# Reshaping a Minibinder Interface on a DUF4279 Domain

The target is a DUF4279 domain-containing protein from Pseudomonadota.

Target sequence: MSYKRSASLTFRGFEVNPEVVQSMVGVDAKLLGEKGSPMKANRSNVWQKSFAKFEIEFADDFPICGMIPALLNHASGLKNLCAIRNRISPEFIEVNLVLPIRSSESQEDGFLEIDTLGELYELRATVGFSFV

Starting minibinder: GVIIKQNDFELLVNEKYILGELYYNVFAKHRVGDKDILAQVIISTKGEIPELDVNDEWTEKAAQELVSIIRGNLEKIEEELEKLKA

Folding the sequences together gives this model.
Amino acid sequence: MSYKRSASLTFRGFEVNPEVVQSMVGVDAKLLGEKGSPMKANRSNVWQKSFAKFEIEFADDFPICGMIPALLNHASGLKNLCAIRNRISPEFIEVNLVLPIRSSESQEDGFLEIDTLGELYELRATVGFSFV
Amino acid sequence: GVIIKQNDFELLVNEKYILGELYYNVFAKHRVGDKDILAQVIISTKGEIPELDVNDEWTEKAAQELVSIIRGNLEKIEEELEKLKA
Repeated sequence: MSYKRSASLTFRGFEVNPEVVQSMVGVDAKLLGEKGSPMKANRSNVWQKSFAKFEIEFADDFPICGMIPALLNHASGLKNLCAIRNRISPEFIEVNLVLPIRSSESQEDGFLEIDTLGELYELRATVGFSFV
Repeated sequence: GVIIKQNDFELLVNEKYILGELYYNVFAKHRVGDKDILAQVIISTKGEIPELDVNDEWTEKAAQELVSIIRGNLEKIEEELEKLKA
């Protein structure tokens, strides 16, 4: 697998059009899904809940502790993201880190700083890790 | 995580919880000619798909086959993940 180190922010389970969420964030989403609309890549299936996913990729040596701060800044910053959360009332907010470790010749310890944990708490985001 | 290989697909399957409910977080690799193309799928234990993330290298036919393979392996995925917890 040739997965890259990446971080994503997903708002899930809201009623506004996902393109409105993308506009409020101010950068292109990696993936949008509107409840009840066909999946573009597989039109025999429909999205059961609306969502908007924002993602950035990193070089393999980018510090793990910097990934979430960089993601939040890319996605317009914590203050704006909390305002979006308040406006759209999503059922679920997730920050997910994809960490390629199966093909790495060495493993790397990581950590999240206290200020980063504070930002995630303020946003009410679950943190997920995908070790690939 | 659990690795399932079928046809030209390799699936790395991890557990993921969304609002307390279990989903499978599937990282898929599909061999096309001499290269691999990548996808991510979030799928419920009953086959509902909250997320299907492919790029424009994927045809609709390939994405449909991917979903079919995952759905056809849900019981195997459950069994293999349970073995990891034993």

Every structure, contact and binding effect described here was computed from structural models; none was measured in an experiment.

## The helix beside Arg43

The first step was Glu60Trp, on the binder's helix. In the starting design, the Glu60 side chain hydrogen-bonded to the backbone of the target's Arg43 and formed a salt bridge with that residue. The tryptophan version was a far poorer predicted binder, so Glu60 stayed. Trp60 packed against the target's Lys40, Ala41 and Arg43, but it carries no negative charge. The likely reason is that surface contact did not make up for the lost pairing with arginine.

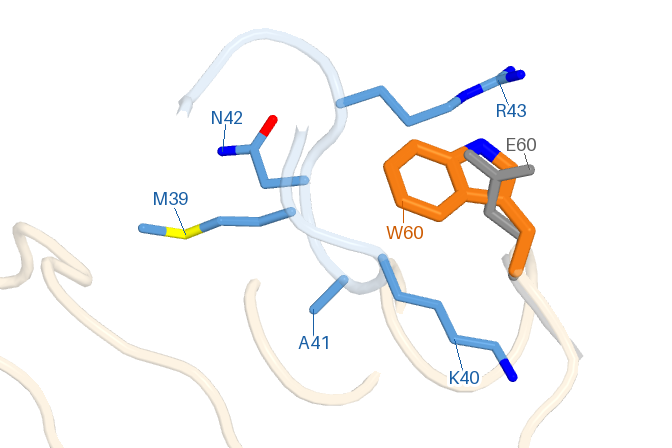
Close-up of Glu60Trp, with the old side chain in gray, the new one in orange, and the target's Met39, Lys40, Ala41, Asn42 and Arg43 in blue. Dashes in these pictures mark polar contacts in a single prediction; a bond that most other predictions lack is treated as absent in the text.

## Strand 2, strand 5 and the charged residues they face

The next step joined two replacements, Lys16Thr/Ile42Val. Lys16, on strand 2, made a salt bridge with the target's Glu94, while Ile42, on strand 4, only grazed the target's Arg12. Together they gave a poorer predicted binder than the incumbent, still the starting design. Thr16 made only slight contact with Glu94, and Val42 had no lasting contact. Loss of the positive charge opposite Glu94 probably contributed, though the pair was never split.

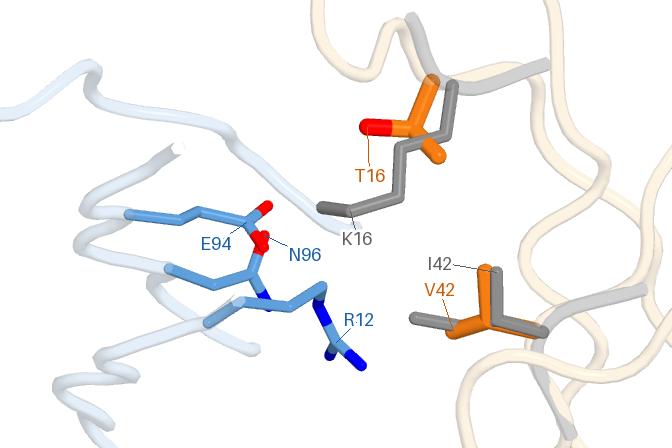
Close-up of Lys16Thr/Ile42Val beside the target's Arg12, Glu94 and Asn96.

Glu48Lys/Leu52Ile followed. Glu48 sat in a loop with a glancing contact to the target's Gln48; Leu52, on strand 5, packed against the target's Met39. This pair, too, was a poorer predicted binder and was dropped. Ile52 leaned on Ala41 instead of Met39, and Lys48 found no stable partner. Elsewhere, the salt bridges from the binder's Glu51 to Lys53 and from its Glu60 to Arg43 disappeared. Those lost charge pairs may explain the result, but neither replacement can be singled out.

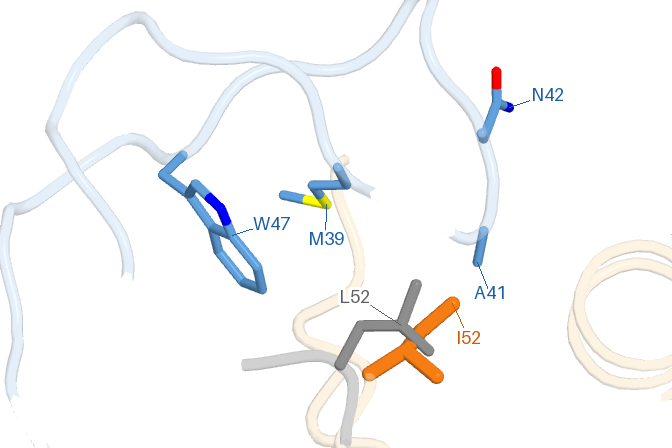
Close-up of Leu52Ile beside the target's Met39, Ala41, Asn42 and Trp47.

Lys16Arg then tested a different positive side chain at the position facing Glu94. Despite the conserved charge, it was a poorer predicted binder than the incumbent. Arg16 kept the salt bridge with Glu94 and added hydrogen bonds to the target's Asn96 and Ser130. On contacts alone it should have done well, so the contacts do not explain the outcome.

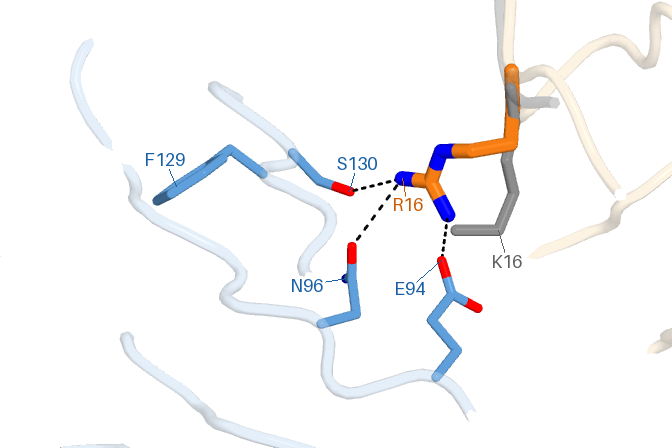
Close-up of Lys16Arg beside the target's Glu94, Asn96, Phe129 and Ser130.

Glu51Ala came next, on strand 5. Glu51 formed salt bridges with the target's Arg12 and Lys53 and packed against its Leu31. Cutting the side chain back to a methyl group produced a far poorer predicted binder. Ala51 did little more than brush the target's Trp47. Alanine is both small and uncharged, so it probably gave up the packing and the charge pairing at once.

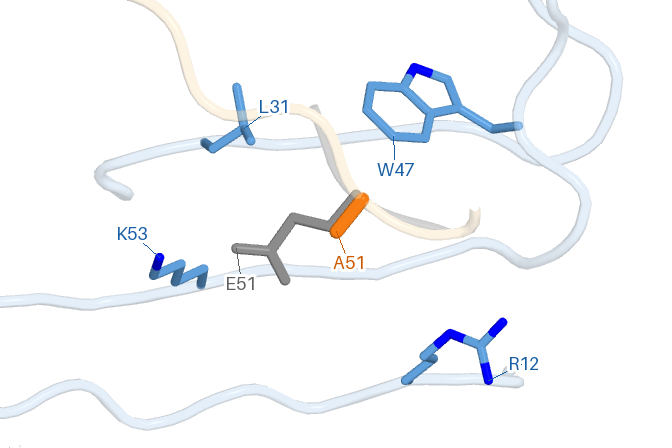
Close-up of Glu51Ala beside the target's Arg12, Leu31, Trp47 and Lys53.

## The loop at Leu19 and the binder's first residue

Lys16Arg returned in the next step, joined to Leu19Tyr. Leu19, in a loop, packed against the target's Glu91 and Phe92, and Lys16 still paired with Glu94. The double replacement was a poorer predicted binder, leaving the starting design as the incumbent. Arg16 made the same contacts as when tried alone, while Tyr19 kept Phe92 but lost Glu91. Since Lys16Arg was unfavorable by itself, the share owed to tyrosine is unclear.

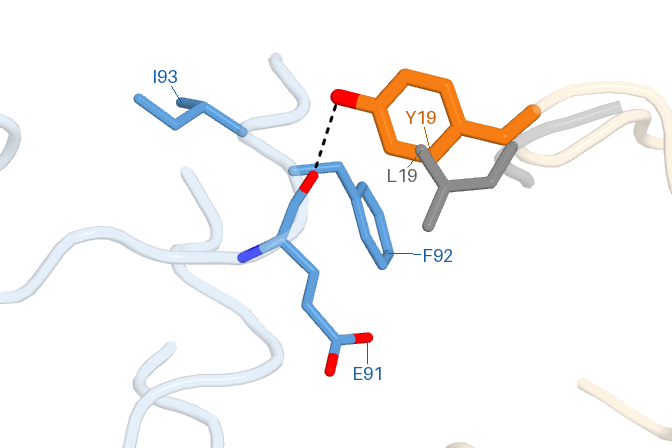
Close-up of Leu19Tyr beside the target's Glu91, Phe92 and Ile93.

Gly1Ser/Gln64Lys changed the binder's first residue and a helix position. Gly1 had no lasting contact with the target, and Gln64 packed against the target's Asn42. The pair was a better predicted binder, and both replacements were carried forward in a new incumbent. Lys64 still packed against Asn42, Ser1 lightly met the target's Phe131, and the binder's Lys16 gained a hydrogen bond to Asn96. These modest differences do not clearly account for the gain or show which replacement mattered.

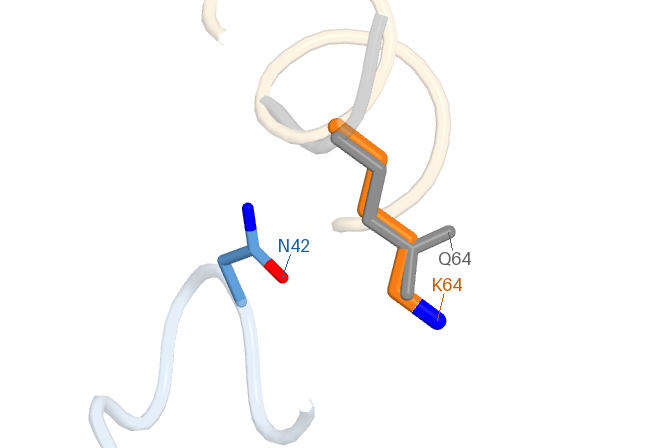
Close-up of Gln64Lys beside the target's Asn42.

## From the helix to strand 2

Ala63Arg placed a long, charged side chain on the helix where a small one had packed against the target's Ala41. Measured against the new incumbent, it was a poorer predicted binder. Arg63 still packed against Ala41, but the binder's Leu52 lost Met39, and its Glu60 lost both Ala41 and the hydrogen bond to Arg43's backbone. The added bulk probably disturbed its neighbors.

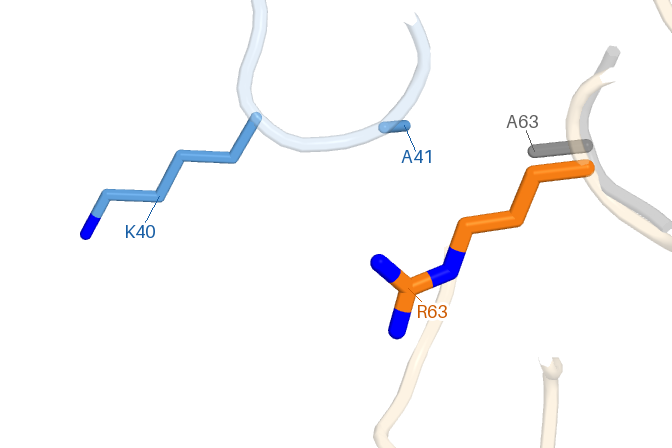
Close-up of Ala63Arg beside the target's Lys40 and Ala41.

Glu10Asn/Leu19Phe came next. Glu10, on strand 2, had no lasting target contact in the incumbent, whereas Leu19 packed against Glu91 and Phe92. The result was a far poorer predicted binder. Asn10 remained without a partner, and Phe19 touched Glu91 but no longer Phe92. The larger aromatic ring may have fitted this spot badly, although the effect of Glu10Asn was not isolated.

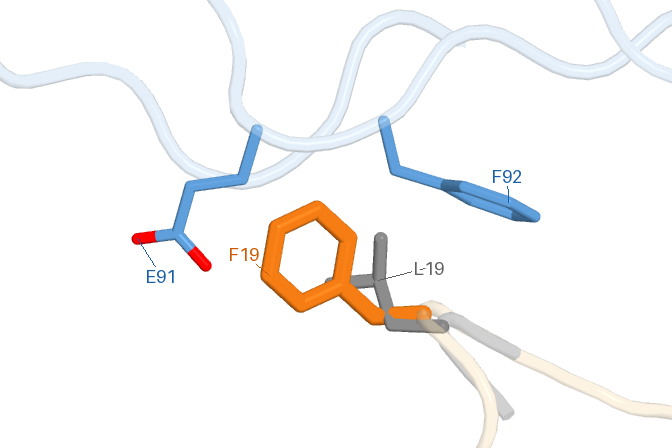
Close-up of Leu19Phe beside the target's Glu91 and Phe92.

Leu12Ala shortened a strand 2 side chain that packed against the target's Arg102 and Val132. It was a poorer predicted binder, and Leu12 was retained. Ala12 reached Arg102 only faintly and lost Val132 altogether. The simplest inference is that alanine was too small to preserve the greasy contact.

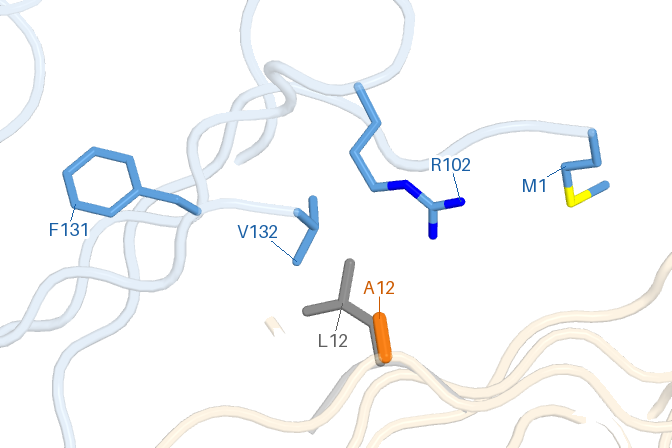
Close-up of Leu12Ala beside the target's Met1, Arg102, Phe131 and Val132.

Leu19Gln tested a polar side chain in the loop, again in place of the leucine packed against Glu91 and Phe92. It proved a far poorer predicted binder. The Gln19 side chain hydrogen-bonded to the backbone of Glu91 and still packed against Phe92, but the binder's Ala28 lost its backbone hydrogen bond to the target's Tyr3. Polar glutamine was probably a weaker match for the phenylalanine than leucine was.

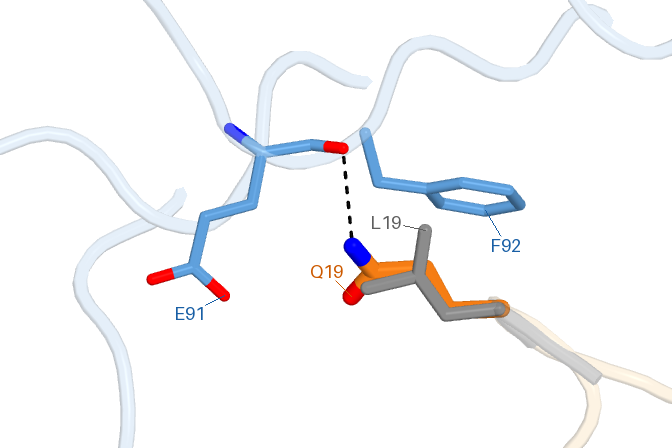
Close-up of Leu19Gln beside the target's Glu91 and Phe92.

## Strand 3 and strand 5

Lys29Val/Glu51Phe paired a strand 3 position with the strand 5 glutamate. Lys29 merely skimmed the target's Met1 and Tyr3; Glu51 held its salt bridges with Arg12 and Lys53 and packed against Leu31 and Lys53. The pair was a poorer predicted binder than the incumbent. Phe51 packed against Leu31, Phe51 of the target and Lys53, but both salt bridges were gone. The lost charge may have outweighed the new packing, with any contribution from Val29 unresolved.

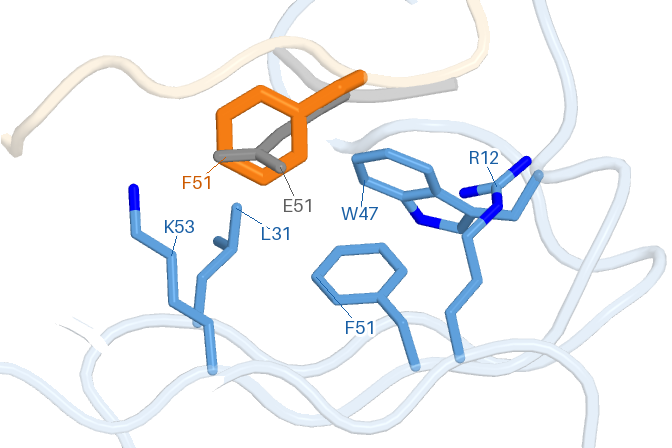
Close-up of Glu51Phe beside the target's Arg12, Leu31, Trp47, Phe51 and Lys53.

Phe27Val altered the middle of strand 3. Phe27 packed against the target's Tyr3, Val98, Ser130 and Val132, and its backbone hydrogen-bonded to Tyr3. With valine there, the design was a far poorer predicted binder. The model could not place the altered binder reliably, so its new contacts cannot be read. Valine is smaller and lacks an aromatic ring, which probably left much of this packing unfilled.

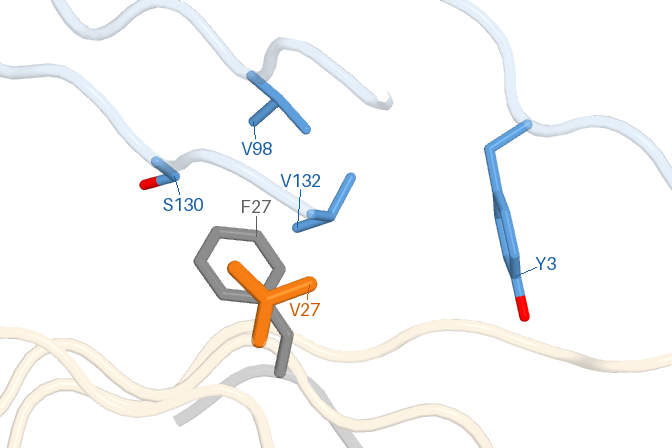
Close-up of Phe27Val beside the target's Tyr3, Val98, Ser130 and Val132.

Pro50Leu changed the residue just before Glu51. Pro50's backbone hydrogen-bonded to the target's Arg12. The leucine version was a better predicted binder and became the incumbent, now carrying Gly1Ser, Gln64Lys and Pro50Leu. Leu50 kept the backbone hydrogen bond and also packed its side chain against Arg12. That extra packing is a plausible source of the gain, even though Lys16 lost its hydrogen bond to Asn96.

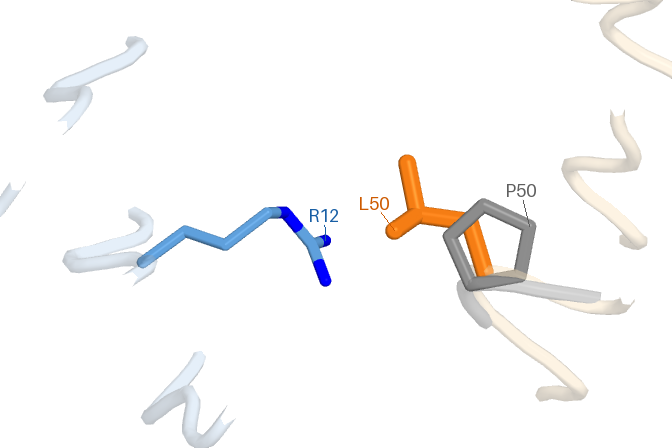
Close-up of Pro50Leu beside the target's Arg12.

Glu51Trp was then tried in this updated design, where Glu51 still bridged Arg12 and Lys53 and packed against Leu31. It was a poorer predicted binder. Trp51 packed against the target's Leu31, Phe51 and Lys53, while the binder's Leu50 lost its backbone hydrogen bond to Arg12, and Leu19 and Lys64 each lost a contact. The very large side chain probably cost more in its surroundings than it gained.

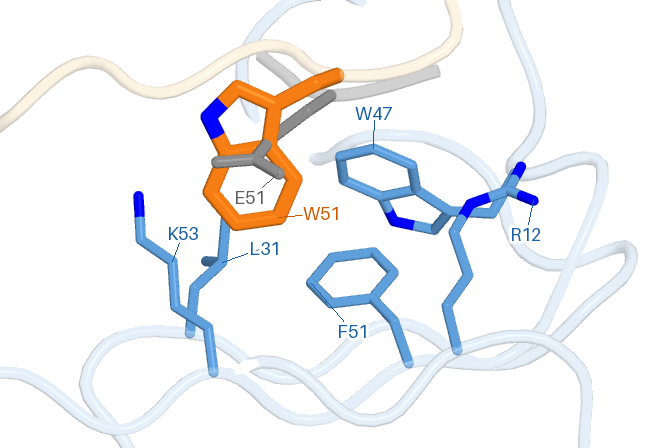
Close-up of Glu51Trp beside the target's Arg12, Leu31, Trp47, Phe51 and Lys53.

Glu51Leu put a mid-sized, greasy side chain at the same position, again replacing the salt bridges with Arg12 and Lys53 and the packing on Leu31. This was a better predicted binder, and Leu51 joined the incumbent. It packed against the target's Phe51, although the salt bridges were lost. Leucine's moderate size may have suited this patch better than alanine's small side chain or the bulky aromatic ones.

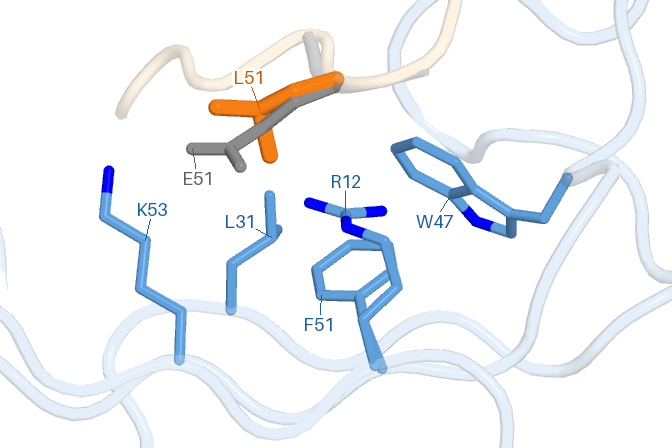
Close-up of Glu51Leu beside the target's Arg12, Leu31, Trp47, Phe51 and Lys53.

## The loop at Ile49 and the helix

Ile49Asn/Glu60Lys combined a loop replacement with one on the helix. Ile49 packed against the target's Met39 and Asn45; Glu60 packed against Ala41 and Asn42, and its side chain hydrogen-bonded to Arg43's backbone. Together they made a far poorer predicted binder, and neither was kept. Asn49 held only Met39, and Lys60 only Ala41. Placing a positive charge near Lys40 and Arg43 was probably unfavorable, but the pair leaves the blame undivided.

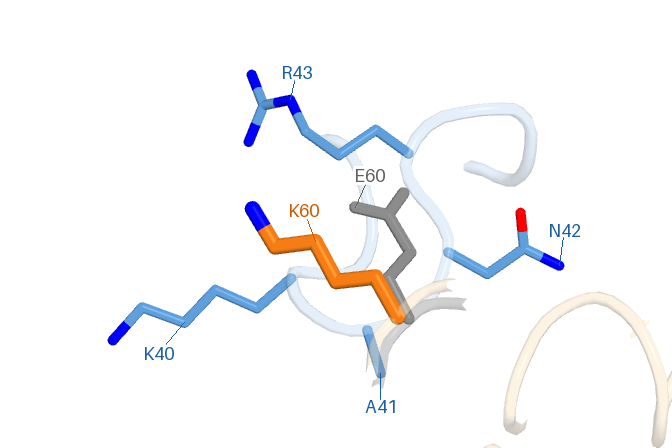
Close-up of Glu60Lys beside the target's Lys40, Ala41, Asn42 and Arg43.

## The final design and what this target wants

The overall best was the last incumbent, with Gly1Ser, Gln64Lys, Pro50Leu and Glu51Leu. It was a far better predicted binder than the starting design.

Final minibinder: SVIIKQNDFELLVNEKYILGELYYNVFAKHRVGDKDILAQVIISTKGEILLLDVNDEWTEKAAKELVSIIRGNLEKIEEELEKLKA

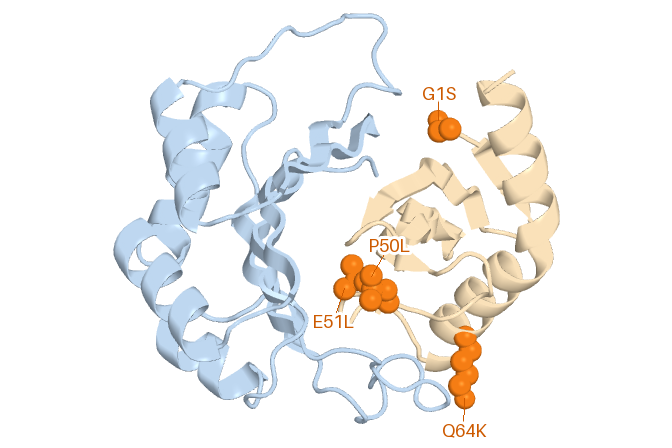
The whole final complex, with the target in pale blue, the binder in pale orange, and the side chains that differ from the start as orange spheres.

The predictions favor a greasy core flanked by well-placed charges. Phe27 anchors that core against Tyr3, Val98, Ser130 and Val132, and valine was a poor substitute. Leu12 should stay larger than alanine to cover Arg102 and Val132. At position 19, leucine is favored beside Phe92: glutamine fared badly alone, while tyrosine and phenylalanine failed only in combinations.

On strand 5, leucine at position 50 adds packing on Arg12. Position 51 favors leucine over glutamate, despite the lost salt bridges; alanine and tryptophan did worse than glutamate, as did phenylalanine when paired with Lys29Val.

Charge matters at the edges. Lysine at position 16 suits Glu94, and even arginine was less favorable. Glutamate at position 60 suits the region around Arg43; tryptophan was unfavorable there, and lysine was too when joined to Ile49Asn. Position 63 favors small alanine over arginine. Lysine at position 64 and serine at position 1 are supported only as a pair. The main things to avoid are shrinking the greasy anchors, crowding the helix, and assuming that more contacts mean a better predicted binder.